# A nanobody against the divalent-cation tolerance protein CutA

The surface covered on CutA from Alphaproteobacteria centres on a helix in which charged side chains alternate with small alanines. It extends to the following loop, the start of a strand and part of a neighbouring helix.

Target: MSDIAIVHATFASSEEAETIGRRMVEERIAACVNLLGPCTSIYRWQGKVETATEHRALFKTTPQLARELADQIAALHGYDLPVIEIWPAAAGDAVAGWIDDSTR

Starting nanobody: QWQLVESGGGLVQAGGSLRLSCTASGFIDVDYNMGWYRQTAGNEREWVAFIFARGRTLYADSVKGRFTISRDNAKNTVYLQMNSLKPEDTAVYYCAARDDGFFYKRHWGQGTPVTVSS

Predicted structure:
């Protein structure tokens, strides 16, 4: 097992998630992106608990690139306050090697 | 508290060049991610170019090869050199920055209009 990083982000639309996801792979700052489709978000806003539909993506990269990937997603993100999270993770050595090679 | 002030906009003929500047003031950390958006009438703001704290840059496909973003950290200033301008580049250009505190809150400048005549 070798260390990798997962960057998780939510988006207002599937089109935004796909556009940003594709760009991060093209820029070689993510090895891949999984577009997970819609989710139901439940959150507190102005004293009320509200519900909305959002769209999730999981980006896979190296631990060394995780912060830069998060920064680039944030730059392209339509929200003024996007939630972008970095999850440390482990993968098999062959998969981690492929992630290294894909983000070079 | 945060202020972003754009300058350098104006009228220019197609094929010409302009250099936009954005100076940041307030509680600025050197690790800020800064960049440019633009907005045409009736449309949403679209990103144009970014420079990240570690020096990587990102360009929209429509401007790649024509625009160059750079930073002078001593002056807290980001520049956008716009060459080979086209009428389609006509827009109000906004400087933007996101803080470095993992909140990614975006801060906007007032905008500087750019007009490219055909």
């Amino acid at each position: 097992m070798s260390d990798i990083a997962i960057v998780h982000a939510t988006f207002a639309s599937s089109e935004e998630a796909e556009t940003i996801g594709r760009r991060m792979v093209e820029e070689r700052i993510a090895a891949c992106v999984n577009l997970l489709g819609p989710c139901t978000s439940i959150y507190r806003w102005q004293g009320k608990v509200e519900t909305a539909t959002e769209h999730r993506a999981l980006f896979k990269t190296t631990p060394q690139l995780a912060r830069e990937l998060a920064d680039q997603i944030a730059a392209l993100h339509g929200y003024d306050l996007p939630v972008i999270e970095i999850w440390p993770a482990a993968a098999g050595d062959a998969v981690a090697g492929w992630i290294d090679d894909s983000t070079r | 508290q945060w202020q972003l002030v754009e300058s350098g906009g104006g009228l220019v003929q197609a094929g010409g060049s302009l250099r936009l500047s954005c100076t940041a003031s307030g509680f600025i950390d050197v690790d800020y991610n800064m960049g440019w958006y633009r907005q045409t009438a009736g449309n949403e703001r679209e990103w144009v170019a970014f420079i990240f704290a570690r020096g990587r840059t990102l360009y929209a496909d429509s401007v790649k090869g024509r625009f160059t973003i750079s930073r002078d950290n001593a002056k807290n200033t980001v520049y956008l050199q716009m060459n080979s301008l086209k009428p389609e580049d006509t827009a109000v250009y906004y400087c933007a920055a996101r803080d470095d505190g993992f909140f990614y809150k975006r801060h906007w400048g007032q905008g500087t209009p750019v007009t490219v005549s055909s």

None of these binders has been made or assayed; all structures and outcomes are computed. Numbering is sequential along each chain, following no antibody scheme. Each variant derives from the incumbent, the best design so far. Replaced residues always belong to the binder, and their contact partners to the target.

## The face of the central helix

The first variant has tryptophan in place of Phe50, which rests on target Ala75 from CDR2, and arginine in place of Tyr104. That CDR3 tyrosine covers target Ala70, Asp71, Ala74 and Pro82 and hydrogen-bonds to Asp71. Relative to the incumbent, the variant is predicted to bind far worse. No reliable pose emerges, so crowding by tryptophan or an awkwardly buried charge can only be suspected.

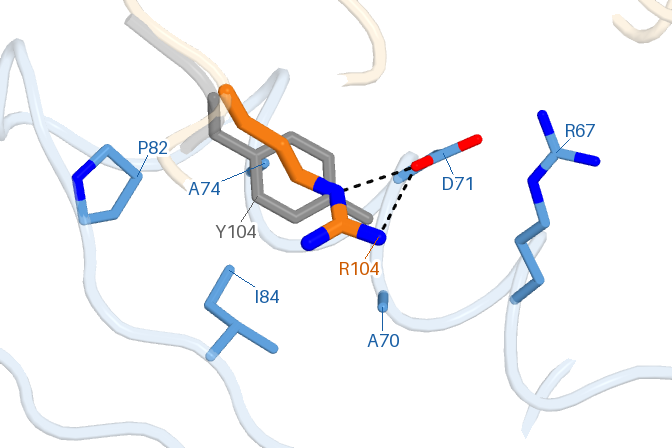
Arginine in place of Tyr104 near target Ala70, Asp71, Ala74 and Pro82, with the old side chain gray, the new one orange and target residues blue. The close-ups each come from a single predicted structure, whose polar contacts are dashed; the text goes by what most predictions agree on, which may be fewer bonds.

Next come lysine in place of Phe52, whose CDR2 ring spans target Asp71, Gln72 and Ala75, and tyrosine in place of Asp100, a CDR3 residue without a steady partner. Through these replacements, predicted affinity falls steeply. The binder cannot be placed with confidence, perhaps because a flexible lysine lacks the ring's broad surface.

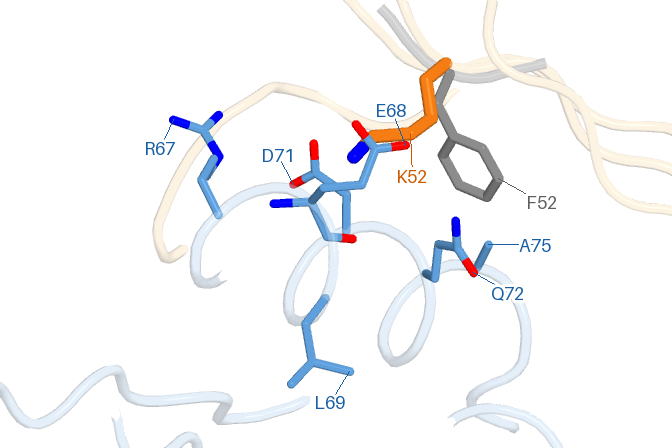
Lysine in place of Phe52, overlaid on the incumbent's pose, near target Asp71, Gln72 and Ala75.

Within CDR3, a variant puts isoleucine in place of Arg98 and leucine in place of Tyr104, the ring over the helix. Arg98 lies against target Ala74 and Pro82 and hydrogen-bonds to the backbone of Ala74 and Asp80. Of the two designs, the better predicted binder is the variant, which becomes the incumbent. Ile98 meets Ala74 and Ala75, while Leu104 meets Ala70, Ala74 and Ile84. Binder Lys105 also gains contact with target Leu81, and binder Arg106 and Trp108 add contacts with Asp80. Aliphatic side chains plausibly suit the alanine patch, though neither replacement can be credited separately.

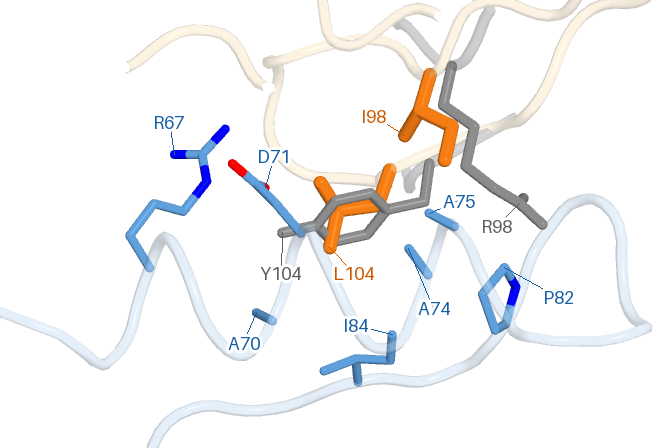
Leucine in place of Tyr104 and isoleucine in place of Arg98, near target Ala70, Ala74, Ala75 and Ile84.

Histidine in place of Asn33, which touches target Asp71 from CDR1, accompanies threonine in place of Phe52, the ring across Asp71, Gln72 and Ala75. With this pair, modelled binding drops sharply. No dependable pose is found; threonine may be too small to cover the helix.

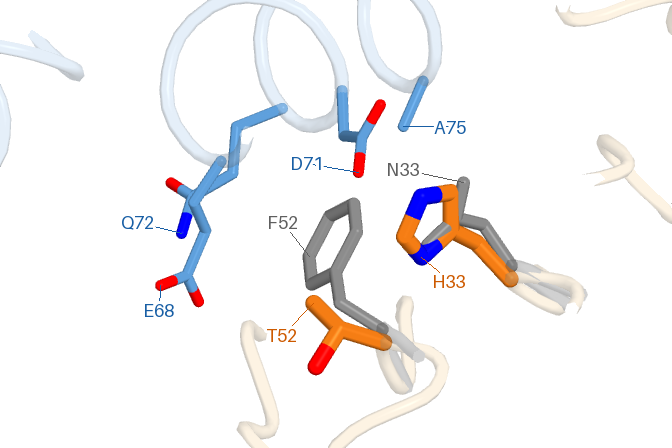
Threonine in place of Phe52 and histidine in place of Asn33, overlaid on the incumbent's pose, near target Asp71, Gln72 and Ala75.

Valine in place of Ile98 shortens the side chain on target Ala74 and Ala75, while glycine in place of Phe103 removes a ring that grazes Leu81 and Pro82. Together they are expected to impair binding greatly. Val98 retains both alanines, but hydrogen bonds from binder Asp100 to target Arg67 and binder Arg106 to target Gly78 disappear. Glycine may let CDR3 slacken.

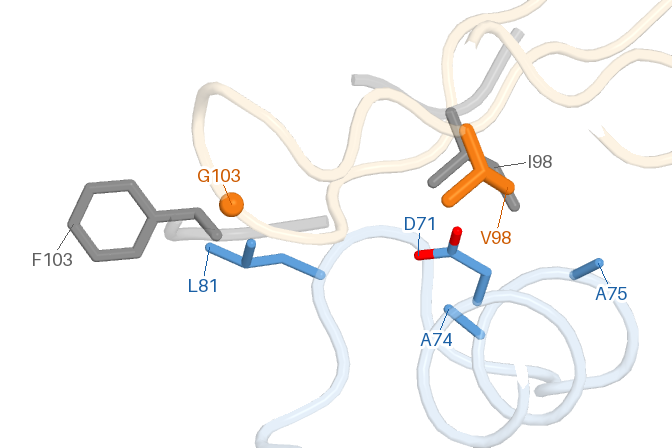
Valine in place of Ile98 and glycine in place of Phe103, near target Ala74, Ala75 and Leu81.

## Around the target's Arg67, Glu68 and Asp71

The next change is serine in place of Arg54, which skims target Gln64 from CDR2, with arginine in place of Asp100, whose backbone now hydrogen-bonds to Arg67. The predicted effect is a tighter hold, and both replacements are kept. Ser54 hydrogen-bonds to Glu68. Arg100 preserves the backbone bond and forms a salt bridge with Asp71, despite approaching the positive Arg67. Engaging these acidic residues probably outweighs that repulsion.

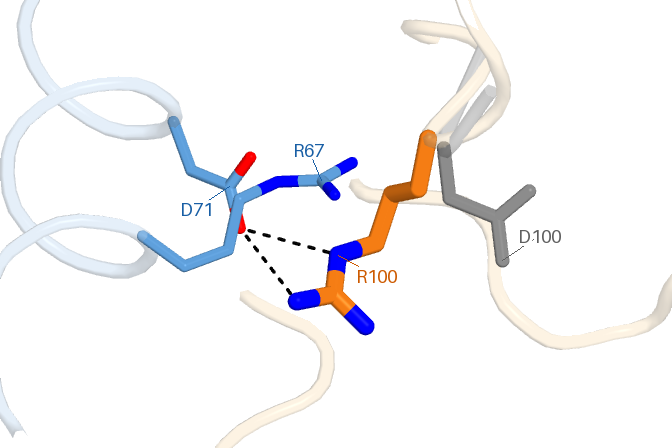
Arginine in place of Asp100, near target Arg67 and Asp71.

Leucine in place of Asn33, a hydrogen-bond partner of target Asp71, comes with aspartate in place of Gly101, which brushes Arg67 from CDR3. Relative to the incumbent, this variant is predicted to bind worse. Leu33 touches Asp71 without the hydrogen bond, and Asp101 hardly engages Arg67. Some contacts form elsewhere, but binder Ile98 leaves Ala74 and binder Leu104 leaves Ala70, suggesting a shifted loop.

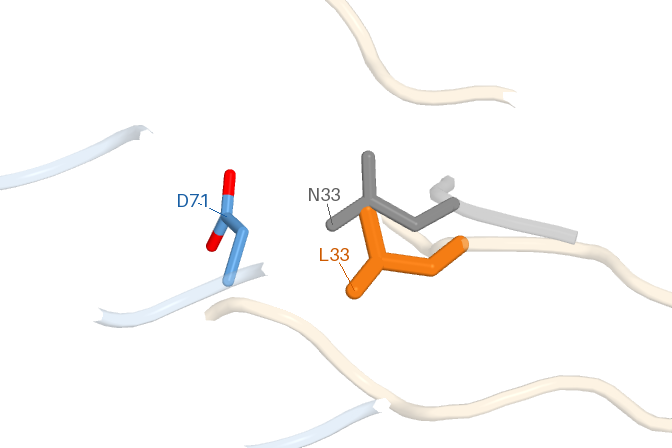
Leucine in place of Asn33, near target Asp71.

Leucine in place of Asn33 recurs with asparagine in place of Asp31, which has no steady contact, and tyrosine in place of Leu104, which sits on target Ala70, Ala74 and Ile84. Through these replacements, predicted affinity holds about steady, and the incumbent stays. Tyr104 keeps those partners and adds hydrogen bonds to Arg67 and Asp71, while Asn31 just reaches Arg67. The gains may offset the hydrogen bond lost at position 33.

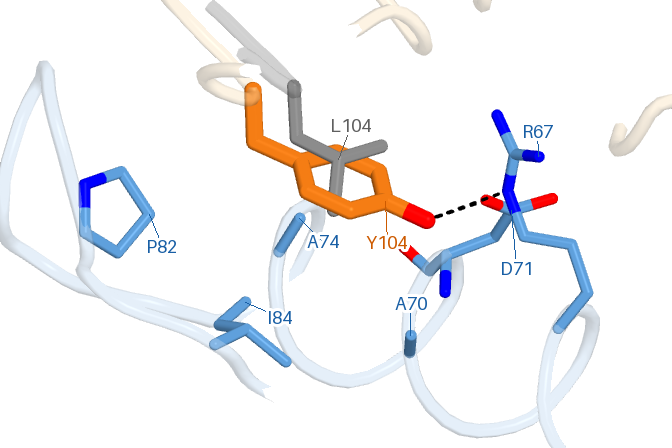
Tyrosine in place of Leu104, near target Arg67, Ala70, Asp71, Ala74 and Ile84.

Another variant has lysine in place of Arg56, which lies against target Ile29 and forms a salt bridge with Glu68, and leucine in place of Gly101, beside Arg67. Of the two designs, the better predicted binder is the incumbent. Lys56 touches Glu68 but loses both Ile29 and the salt bridge, and Leu101 gains nothing. Shorter reach or a more constrained CDR3 could be responsible.

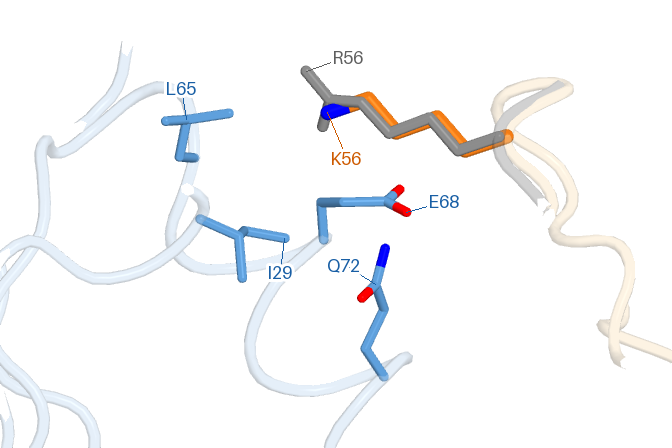
Lysine in place of Arg56, near target Ile29 and Glu68.

## The CDR2 surface

Histidine in place of Asn33, at target Asp71, is now paired with asparagine in place of Leu58, which nestles against Arg23, Glu27 and Leu76. Modelled binding drops steeply. His33 maintains the Asp71 contacts and Asn58 hydrogen-bonds to Arg23 and Gln72, but binder Ser54 loses its bond to Glu68 and binder Leu104 leaves Ile84. The new polar bonds may be poor compensation for leucine's packing.

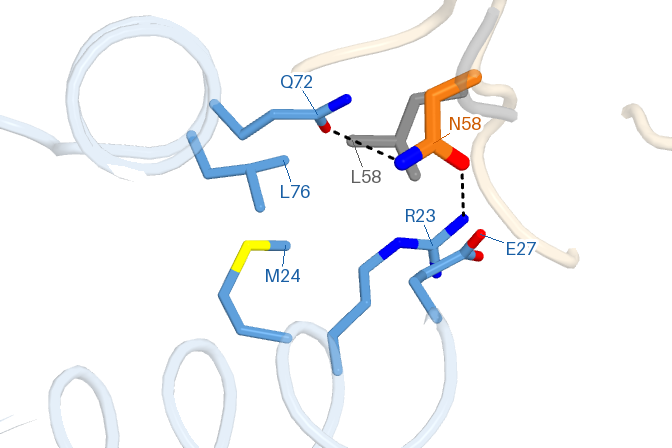
Asparagine in place of Leu58, near target Arg23, Glu27, Gln72 and Leu76.

Serine goes in place of both Phe52, over target Asp71, Gln72 and Ala75, and Gly101, beside Arg67. This is expected to impair binding severely. Ser52 only grazes Glu68, Ser101 stays marginal, and binder Ser54 loses its hydrogen bond. Binder Phe50 picks up Asp71 and Gln72, apparently without making up for the missing ring.

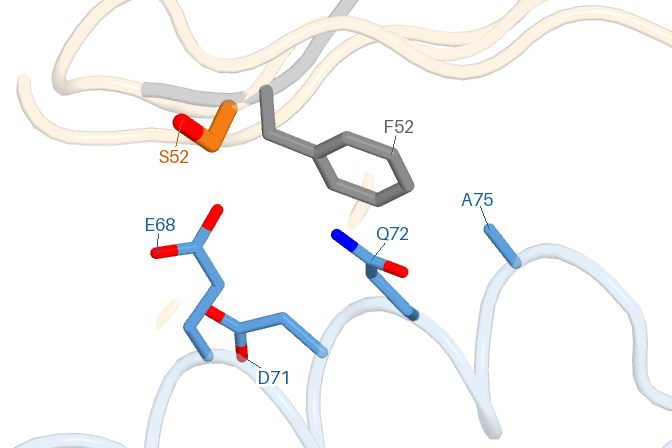
Serine in place of Phe52, near target Glu68, Asp71, Gln72 and Ala75.

The following change is glycine in place of Phe52, on the helix, and leucine in place of Arg56, the partner of target Ile29 and Glu68. The predicted effect is a far looser hold. No trustworthy pose results, plausibly because neighbouring CDR2 supports vanish together.

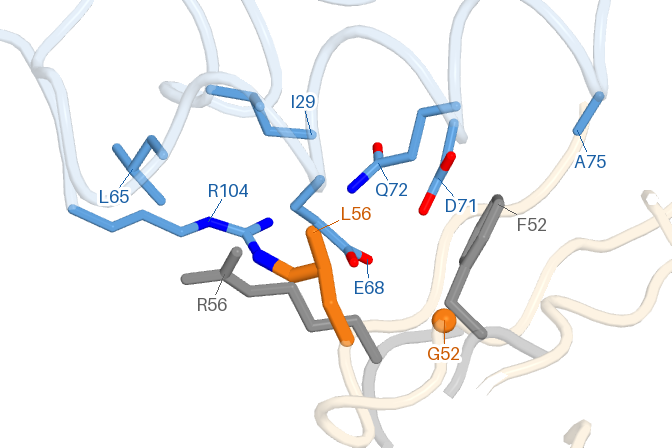
Leucine in place of Arg56 and glycine in place of Phe52, near target Ile29, Glu68, Asp71, Gln72 and Ala75.

## The CDR3 loop and its neighbours

Glutamate in place of Asp99, which lacks a steady partner, joins leucine in place of Asn33, at target Asp71, and tyrosine in place of Leu104, on Ala70, Ala74 and Ile84. Relative to the incumbent, the variant is predicted to bind better, and all three replacements carry forward. Leu33 rests on Asp71, while Tyr104 extends the packing to Asp71 and Pro82 and hydrogen-bonds to Arg67 and Asp71. Glu99 makes no lasting contact. The earlier variant with Leu33, Tyr104 and Asn31 merely drew level, a difference the contacts do not clearly explain.

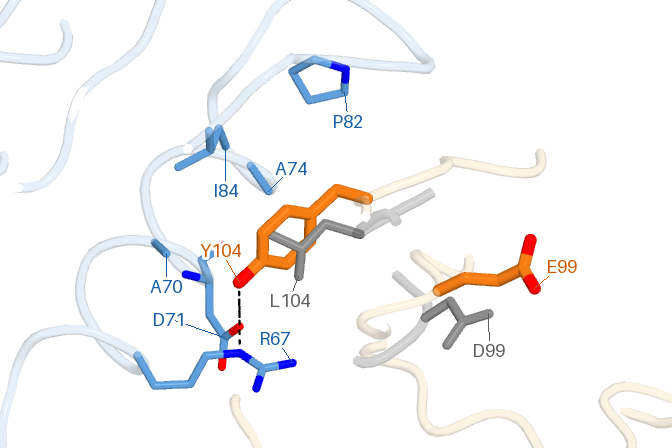
Tyrosine in place of Leu104 and glutamate in place of Asp99, with target Arg67, Asp71, Ala74, Pro82 and Ile84.

Asparagine in place of Asp31 and serine in place of Ala53, neither a steady contact, accompany aspartate in place of Gly101, beside target Arg67. Through these replacements, predicted affinity falls sharply. None gains a partner, while binder Trp47, Arg56 and Ile98 lose target Arg23, Ile29 and Ala75, respectively. The effect seems indirect, perhaps acting through loop shape.

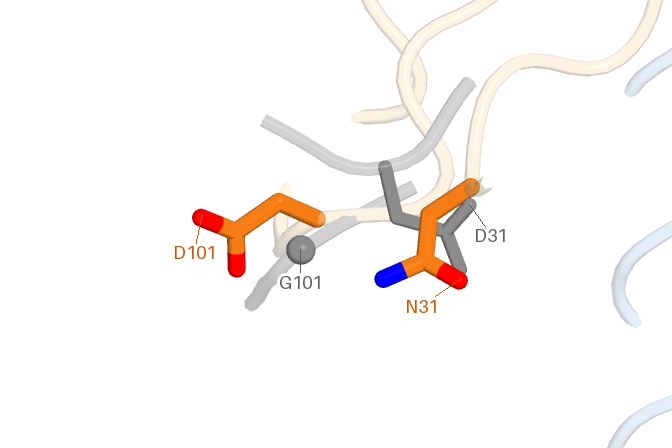
Aspartate in place of Gly101 and asparagine in place of Asp31, with no target residue near enough to draw.

A further variant has histidine in place of Phe52, on the helix, leucine in place of Arg56, against target Ile29 and Glu68, and arginine in place of Gly101, beside Arg67. Of the two designs, the incumbent is by far the better predicted binder. His52 meets Glu68 and Asp71 but misses Gln72 and Ala75, and neither Leu56 nor Arg101 holds a contact. Binder Ser54 and Leu58 also lose interactions, suggesting that CDR2 sits less snugly.

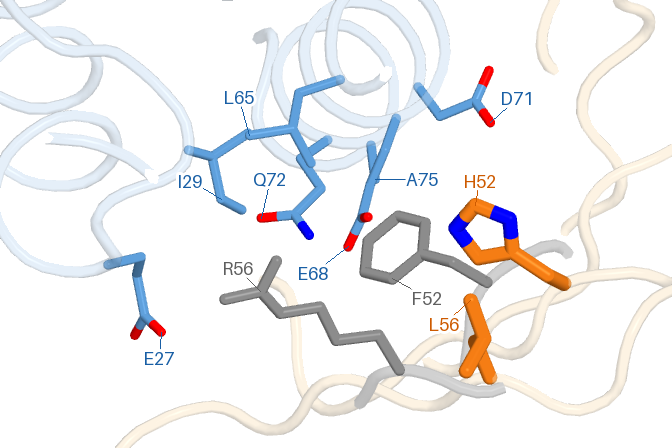
Histidine in place of Phe52 and leucine in place of Arg56, near target Ile29, Glu68, Asp71, Gln72 and Ala75.

Tyrosine in place of Phe103, which now leans on target Leu81, is combined with aspartate in place of Gly101, at the edge of Arg67. Modelled binding drops. Tyr103 keeps Leu81, but Asp101 has no steady partner. Binder Tyr104 loses its bond to Arg67, and binder Arg106 trades the backbone of Gly78 for that of Ala74, possibly reflecting a distorted loop.

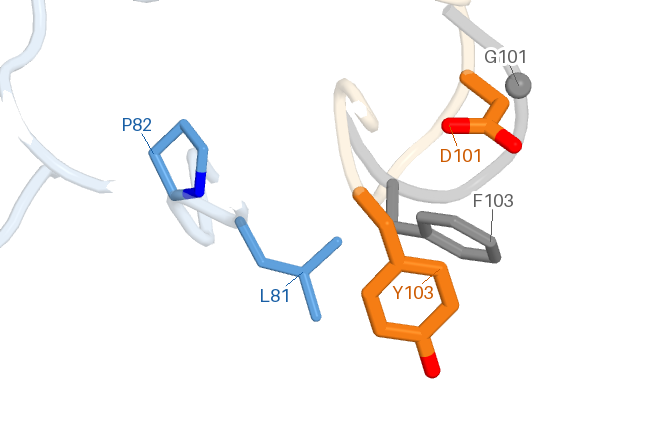
Tyrosine in place of Phe103 and aspartate in place of Gly101, with target Leu81 and Pro82.

Serine in place of Asp29, a CDR1 residue without a steady partner, also comes with aspartate in place of Gly101, beside target Arg67. The pair is expected to impair binding. Neither new residue engages the target, the same hydrogen bonds shift, and binder Arg106 loses its salt bridge to Asp80. The recurrence points toward Asp101, although it is never tested alone.

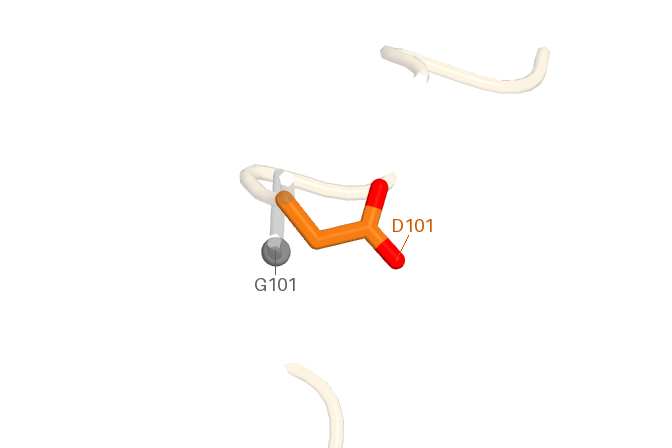
Aspartate in place of Gly101, with no target residue near enough to draw.

## The whole interface

The best design carries Leu33, Ser54, Ile98, Glu99 and Arg100, with the original Tyr104 restored. It is predicted to bind far better than the starting nanobody, and its interface is modelled with confidence.

Final nanobody: QWQLVESGGGLVQAGGSLRLSCTASGFIDVDYLMGWYRQTAGNEREWVAFIFASGRTLYADSVKGRFTISRDNAKNTVYLQMNSLKPEDTAVYYCAAIERGFFYKRHWGQGTPVTVSS

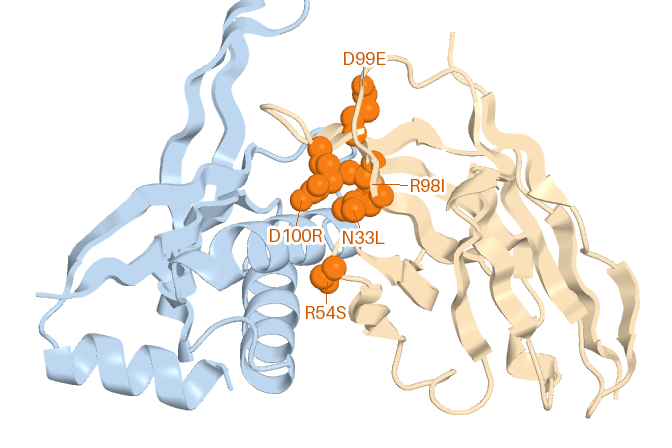
The final complex, with the target pale blue, the binder pale orange and side chains that differ from the start as orange spheres.

The predictions favor nonpolar cover for the target's helical alanines: phenylalanines at binder positions 50 and 52, isoleucine at 98, and tyrosine at 104, where leucine also serves. Binder Trp47 and Leu58 extend that cover to target Arg23 and Leu76.

Around this core, they favor partners for the target's acidic residues: binder Ser54 and Arg56 at Glu68, binder Arg100 and Tyr104 at Asp71, and binder Arg106 and Trp108 at Asp80. Arg106 also fastens the backbone of the target's loop.

They disfavor small or polar residues at binder position 52, histidine at 33, shorter side chains at 56, asparagine at 58, glycine at 103 and arginine at 104. Every variant lacking Gly101 also fares worse in prediction, although that residue scarcely meets the target. Because replacements always come in groups, these preferences are inferences, best supported where they recur, as at Phe52 and Gly101.